The starting design was a minibinder of 71 residues, built from three helices and a short C-terminal tail, and set against an aldehyde-activating protein from an unclassified Sphingomonas.

Target sequence: MPFLLPIEGGCRCGRIRFRIDATPMMTMACHCRGCQQMSGSAFSLNVAVPSAALIVTQGEPVIGGLHGEQVRHHHCDHCKSWLFTRIEPDPGFANVRVGALDTPEPFAPFIETWTDEALPWAMTPARHRYPQFPPAEAFGPLLADYAATQAG

Starting design: GELEELKRKYYKFRKAIKKMRKQTKDPVLKEYIDDMLDFFDEVKENGFDVDLEEFLLRVLGFYLGVAFFPQ

Predicted structure:
Amino acid sequence: MPFLLPIEGGCRCGRIRFRIDATPMMTMACHCRGCQQMSGSAFSLNVAVPSAALIVTQGEPVIGGLHGEQVRHHHCDHCKSWLFTRIEPDPGFANVRVGALDTPEPFAPFIETWTDEALPWAMTPARHRYPQFPPAEAFGPLLADYAATQAG
Amino acid sequence: GELEELKRKYYKFRKAIKKMRKQTKDPVLKEYIDDMLDFFDEVKENGFDVDLEEFLLRVLGFYLGVAFFPQ
């Protein structure tokens, strides 16, 4: 099924709205303890999109959560929803929380990572799983495999 | 040209990734970063004999891994 664009989302309180003007590059669930703590869930669920395609249409997200200088987690300052992550310098993508999307159903994880720290009852039907980080060179083939799966 | 753009991107991301290495305490993330820096060393040692698109794809993959792991 092709995606209907734009993909829209926002924070729990409605003050922040955003849209995504491109189809997803990848969906991932990260099971690491940091993701459990920051999300308040068994894992963070994310969709990677081209960075230029993610446009804030209402409100002003703030940087929050645990981050370094480069990995910038954006939140609503009022309701504290964790919305998306931008990276500086920009590697070409932004990482959006699936839970912030108006229609999250199409974004089942294709990859799951840090399964060494996963809660055992929270595994997903992702096609690929990694005990920690995938090797960086694995992502080219994974992106291609994801794209082929979405074209069917 | 493309070689000049490749070198510009190379040094830009190398600087950022080295800075991340200095700030990282987690040993698994250190190893992940060190593997990427080894790749950067190979690119320079081989005279930047890599396609710009291929190089940027490898950088993208590294950051996809890092972006899902809050520090």

The binder's first helix lay along two target loops, with K12, F13 and A16 around target P89 and K19 in a salt bridge with target E69. The second helix brought V28, L29 and Y32 against target F133. The third laid L60, Y63, L64 and A67 over a hydrophobic patch centered on target F93, and the tail, with F68, F69 and P70, reached toward target C30, C32 and C35. All structures and outcomes described here came from computational prediction rather than measurement, and real binding may differ.

## Step 1: Q23D

The edit Q23D was computed to be neutral. Binder Q23, on the first helix, had only grazed target E69, and the shorter aspartate found no lasting partner. The salt bridge from binder R58 to target E137 also disappeared without evident cost. The starting design remained the current lead.

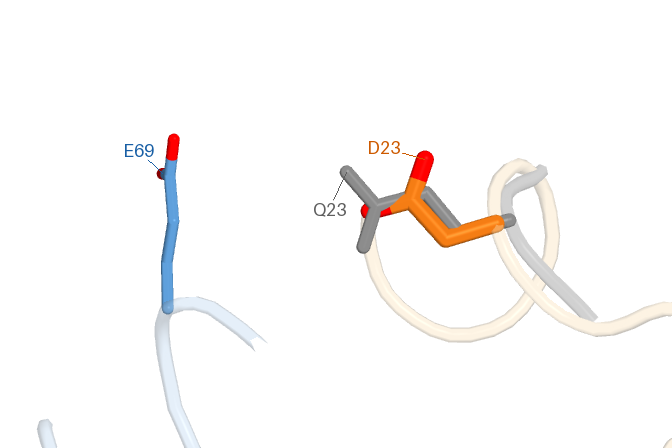
Binder edit Q23D near target E69, with the old side chain in gray, the new one in orange and the target in blue. Here and below, any dashes link polar atoms that lie close in one sampled model; the text counts only contacts that most of the models share.

## Step 2: A16E, L29A and F68I

Together, A16E, L29A and F68I were computed to be strongly unfavorable. E16 added a hydrogen bond to target Q70, and A29 still reached target F133. In the tail, isoleucine kept target M28 and met T113, but gave up the ring's contacts with C30, N46 and N95. Binder F13 also lost target D90 and P91, and binder Y32 its hydrogen bond to the target backbone. These scattered losses suggested a shifted fit that could not be assigned to one edit.

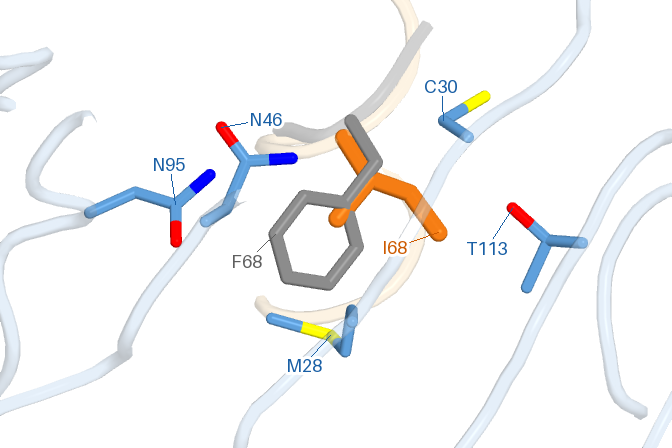
Binder edit F68I among target M28, C30, N46, N95 and T113.

## Step 3: F69V

F69V made no appreciable computed difference and was not retained. The phenylalanine in the binder's tail had touched target C32, W114 and F133, whereas valine reached only C32 and F133. A large ring here, and its contact with W114, appeared dispensable.

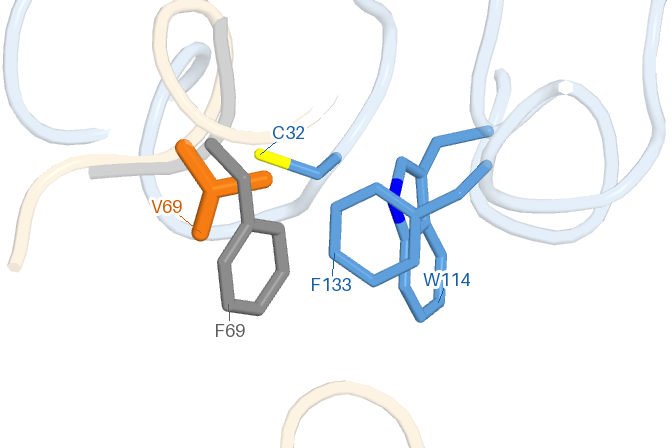
Binder edit F69V beside target C32, W114 and F133.

## Step 4: K12R and A16V

The pairing of K12R with A16V was computed to be unfavorable. Arginine rested against target P89 as lysine had, and valine kept alanine's contacts while adding one with target Q70. Since nothing was lost, the contacts did not explain the result, although valine is generally less comfortable in a helix than alanine.

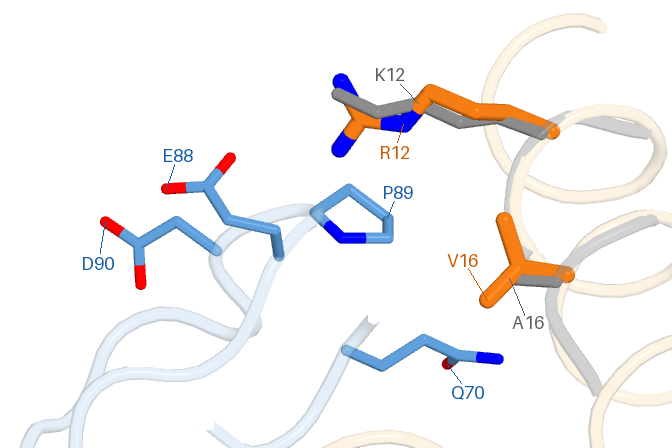
Binder edits A16V and K12R with target Q70, E88, P89 and D90.

## Step 5: F68Y and F69L

Introducing F68Y and F69L was computed to be neutral, and the current lead stood. Y68 lay against target C30 and C35, leaving M28, N46 and N95, while L69 retained only target F133. The salt bridge from binder R58 was again absent. The tail's original hydrophobic contacts thus seemed replaceable.

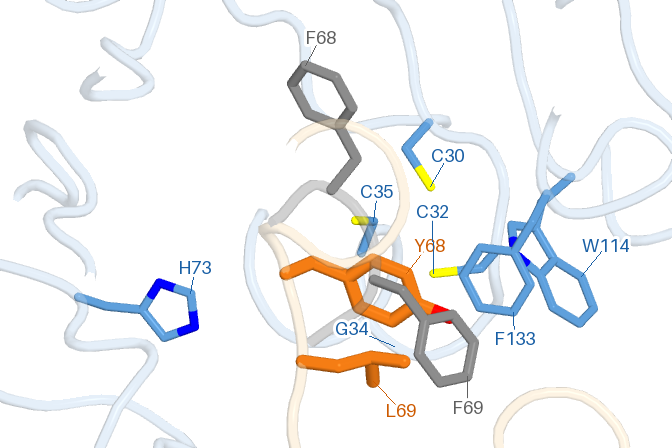
Binder edits F68Y and F69L near target C30, C32, C35, W114 and F133.

## Step 6: M36D and Y63F

M36D with Y63F was computed to be favorable, and this design became the current lead. Binder position 36, on the second helix, only skirted target A136 before and after. On the third helix, F63 kept tyrosine's contacts with target I87, P91 and F93, and shedding the hydroxyl may have suited these nonpolar neighbors. Along the first helix, M20 met target Q70 and Q23 formed a hydrogen bond with target E69, while A16 lost its backbone hydrogen bond to Q70. Neither edit was tested alone, so the gain belonged to the pair.

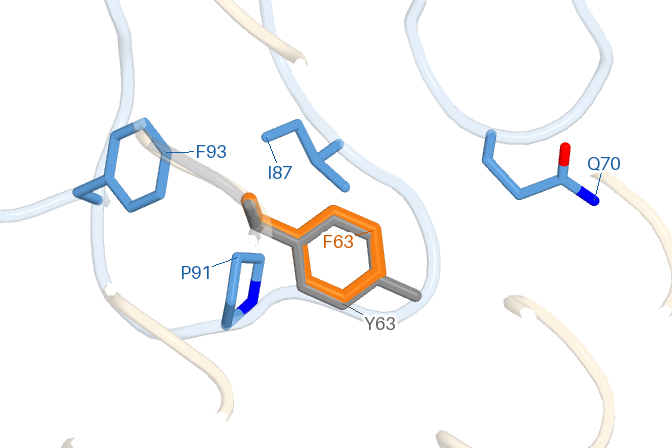
Binder edit Y63F with target Q70, I87, P91 and F93.

## Step 7: L60F

On its own, L60F was computed to be unfavorable. The ring preserved leucine's contacts with target M25 and F93 and extended to L143. Meanwhile, binder L64, one helical turn away, lost target L143 and met M28. The larger side chain probably crowded its neighbor, rearranging a patch that was already well filled.

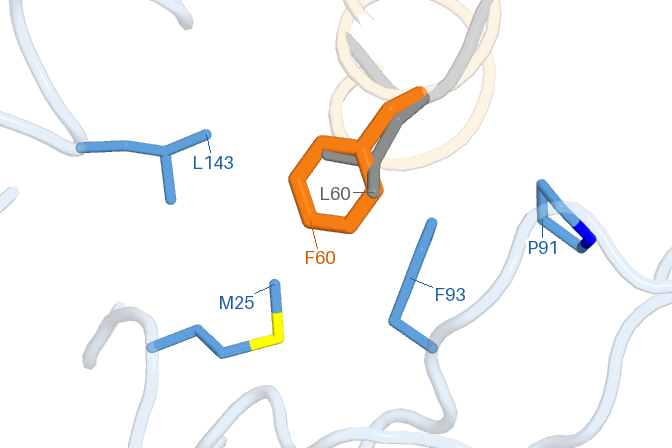
Binder edit L60F against target M25, P91, F93 and L143.

## Step 8: L60A, G61P and F63I

The combination of L60A, G61P and F63I was computed to be strongly unfavorable. The binder could no longer be placed reliably, so its new contacts were unknown. Previously, L60 and F63 had both covered target F93, and G61 had sat loosely near target A136 and F139. Shrinking both hydrophobic side chains could have weakened the patch, and proline, which lacks a backbone amide hydrogen, could have disrupted the third helix.

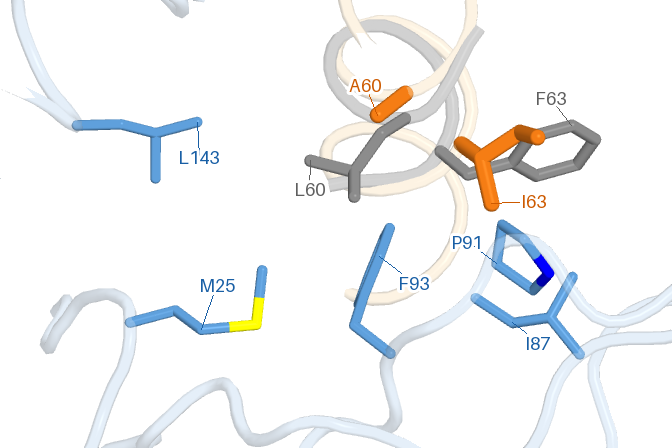
Binder edits F63I and L60A with target M25, I87, P91, F93 and L143.

## Step 9: F63L and V66I

F63L and V66I were jointly computed to be strongly unfavorable. Leucine held target P91 and F93 but fell short of I87. Binder V66 had lightly brushed target V71 and F133, and isoleucine brushed only V71. Binder V28 also lost target F133, and binder P70 lost target C32. With step 8, this suggested that position 63 needed an aromatic ring, although neither step isolated it.

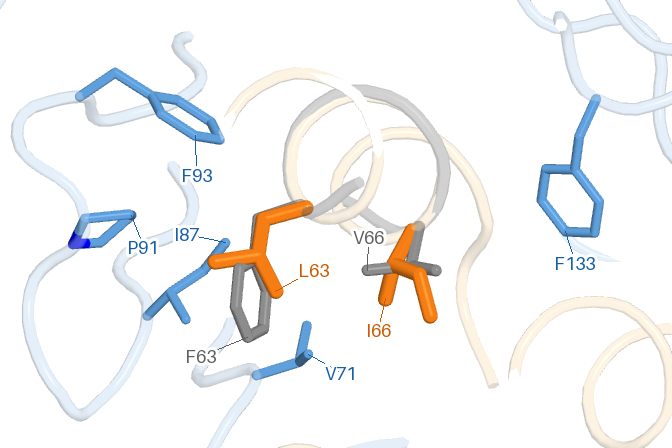
Binder edits F63L and V66I near target V71, I87, P91, F93 and F133.

## Step 10: F68D

The single edit F68D was computed to be favorable and was carried into the current lead. Phenylalanine had leaned against target M28, N46 and N95. Aspartate instead formed hydrogen bonds with target S44, N46 and N95 and a salt bridge with R97. The site offered hydrogen bond donors and a positive charge, which a carboxylate could presumably use better than the aromatic or branched side chains tried earlier. Nearby, binder P70 exchanged target C32 and C35 for L66.

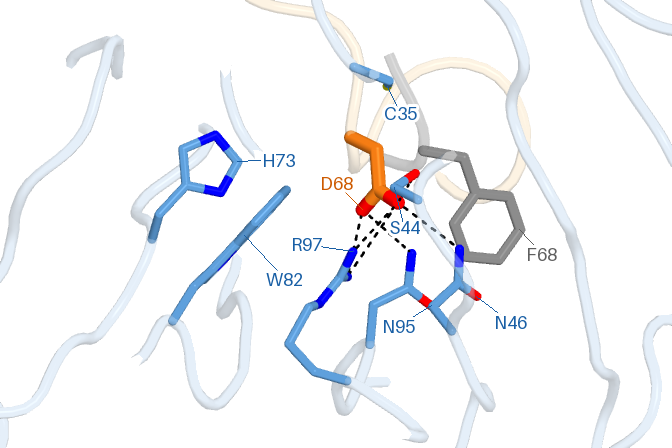
Binder edit F68D among target S44, N46, N95 and R97.

## Step 11: Q23E

Q23E was computed to be neutral and was left behind. It replaced the binder's hydrogen bond to target E69 with a negative charge close to that same acidic residue. Such a pairing ordinarily repels, but, as in step 1, this position seemed to matter little, perhaps because water screened the charges.

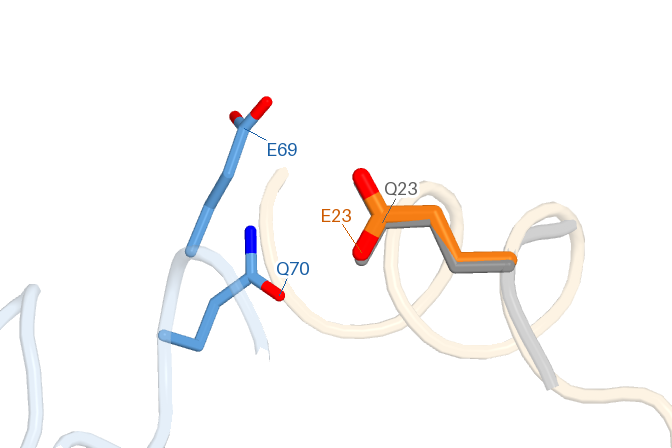
Binder edit Q23E beside target E69 and Q70.

## Step 12: Y32I, L60A and L64M

Taken together, Y32I, L60A and L64M were computed to be unfavorable. I32 kept target F133 but lost P135 and, having no hydroxyl, the hydrogen bond to the P134 backbone. A60 kept target F93 but lost M25, while M64 reproduced leucine's contacts with target F93, F139 and L143. Binder V28 and L29 also withdrew from F133, though V66 gained it. The edits at 32 and 60 were the likelier causes, since both removed contacts.

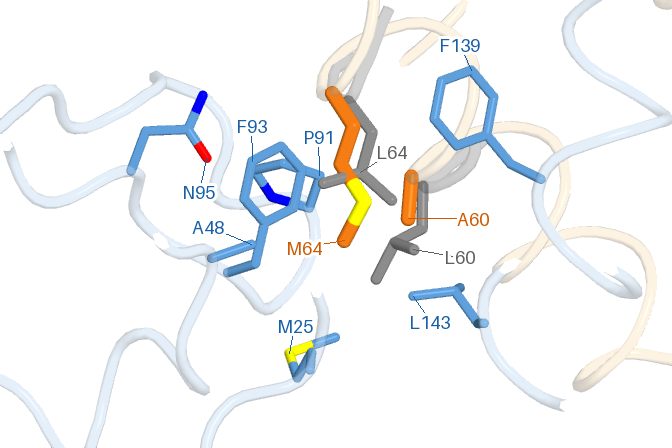
Binder edits L64M and L60A around target M25, F93, F139 and L143.

## Step 13: F13W and V59L

F13W accompanied by V59L was computed to be strongly unfavorable. Tryptophan touched target P89, D90 and P91 just as phenylalanine had, and binder position 59, on the third helix, lost only a faint contact with P91. These changes hardly accounted for so large a decline. Both side chains grew, so crowding within the binder was one possibility.

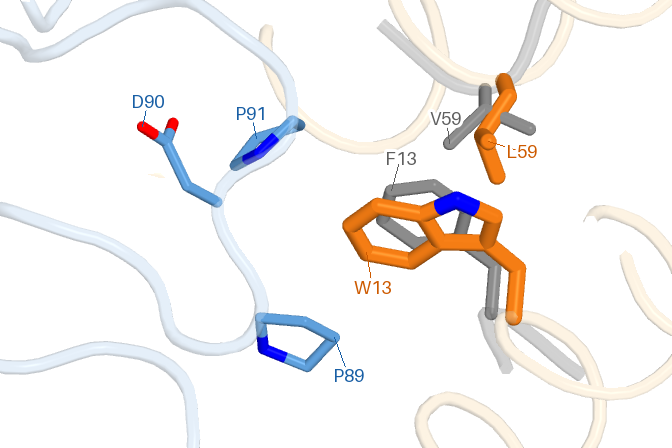
Binder edits F13W and V59L near target P89, D90 and P91.

## Step 14: L64M, G65A and F69Y

The set of L64M, G65A and F69Y was computed to be favorable, and all three entered the current lead. The flexible M64 retained target F93, F139 and L143 and also reached M25, which binder L60 relinquished. A65 rested on target F139, where glycine had made only glancing contact, and may also have steadied the helix. Y69 preserved the contacts with target C32, W114 and F133. Elsewhere, binder Y32 gained a hydrogen bond to the backbone of target A136, and binder V66 met F133. Closer packing was a plausible explanation, but no edit could be credited individually.

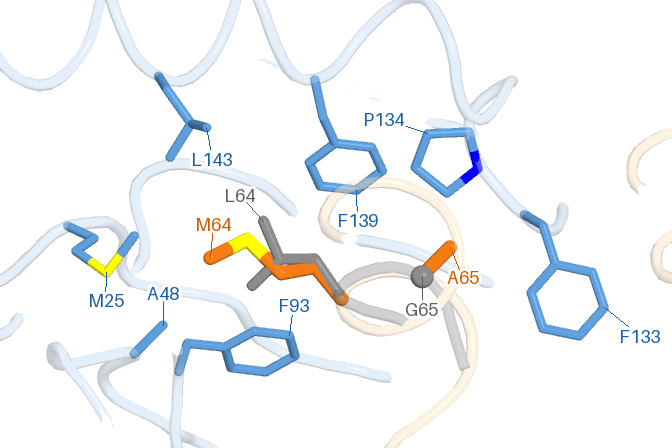
Binder edits L64M and G65A with target M25, F93, F133, F139 and L143.

## Step 15: Y32L and V59S

Combining Y32L with V59S was computed to be strongly unfavorable. Leucine stayed against target F133 but could not make tyrosine's hydrogen bonds to the backbone of P134 and A136. Serine lost valine's slight contact with target P91. The result echoed step 12 in pointing to the tyrosine hydroxyl. However, position 59 had also changed in step 13, so valine may have mattered to the binder's own fold.

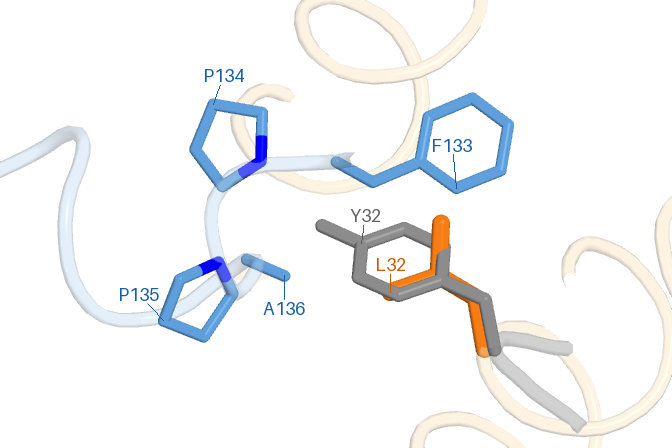
Binder edit Y32L beside target F133, P134, P135 and A136.

## Step 16: K12F, D68E and Q71K

K12F, D68E and Q71K were computed to be unfavorable as a group. F12 touched target P89 as lysine had. E68 kept the salt bridge to target R97 and the hydrogen bonds to S44 and N95, but now lay against C30 and N46 without hydrogen bonding to either. At the binder's C-terminus, K71 gave up target V71 and merely grazed L66. Glutamate may have been too long for the polar site, although the other edits could also have contributed.

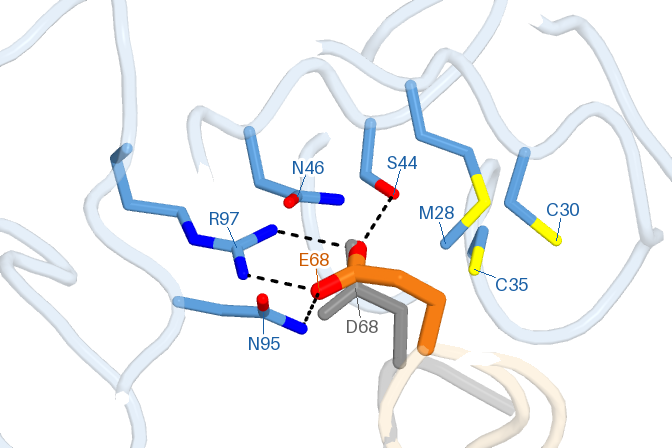
Binder edit D68E among target C30, S44, N46, N95 and R97.

## The resulting design and the target's preferences

The best design was that of step 14, which carried M36D, Y63F, L64M, G65A, F68D and F69Y. It was computed to be far more favorable than the start, and its interface was predicted with confidence.

Final design: GELEELKRKYYKFRKAIKKMRKQTKDPVLKEYIDDDLDFFDEVKENGFDVDLEEFLLRVLGFFMAVADYPQ

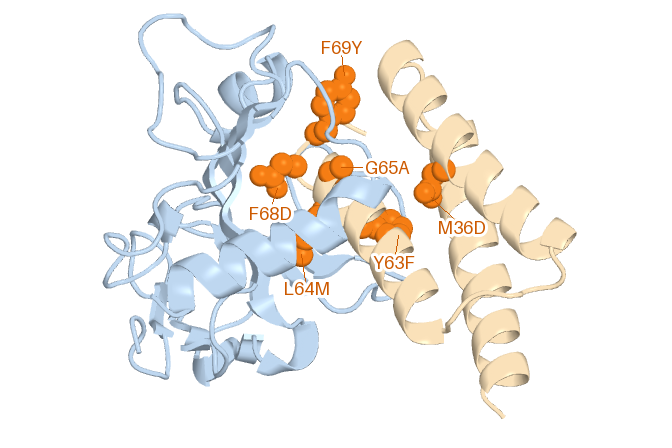
The final complex, with the target in pale blue, the binder in pale orange and the side chains that differ from the start as orange spheres.

The predictions favored a closely fitted hydrophobic face over target F93 and F139, with leucine at binder position 60, an aromatic ring at 63, methionine or leucine at 64 and a small residue such as alanine at 65. Beside it, they favored aspartate at 68, facing target S44, N46, N95 and R97, the only gain traced to a single edit. Tyrosine at 32 suited both target F133 and the adjacent backbone, while F13 and A16 held the first helix against target P89. Binder positions 23 and 69 tolerated the substitutions tried.

The predictions argued against enlarging position 60 to phenylalanine. Less certainly, because the edits came in groups, they also disfavored alanine at 60, proline within the third helix, aliphatic residues at 32 or 63, glutamate at 68, larger side chains at 13 or 16, and replacement of K12 or V59. Overall, they favored side chains matched in size and polarity to each part of the target over added bulk.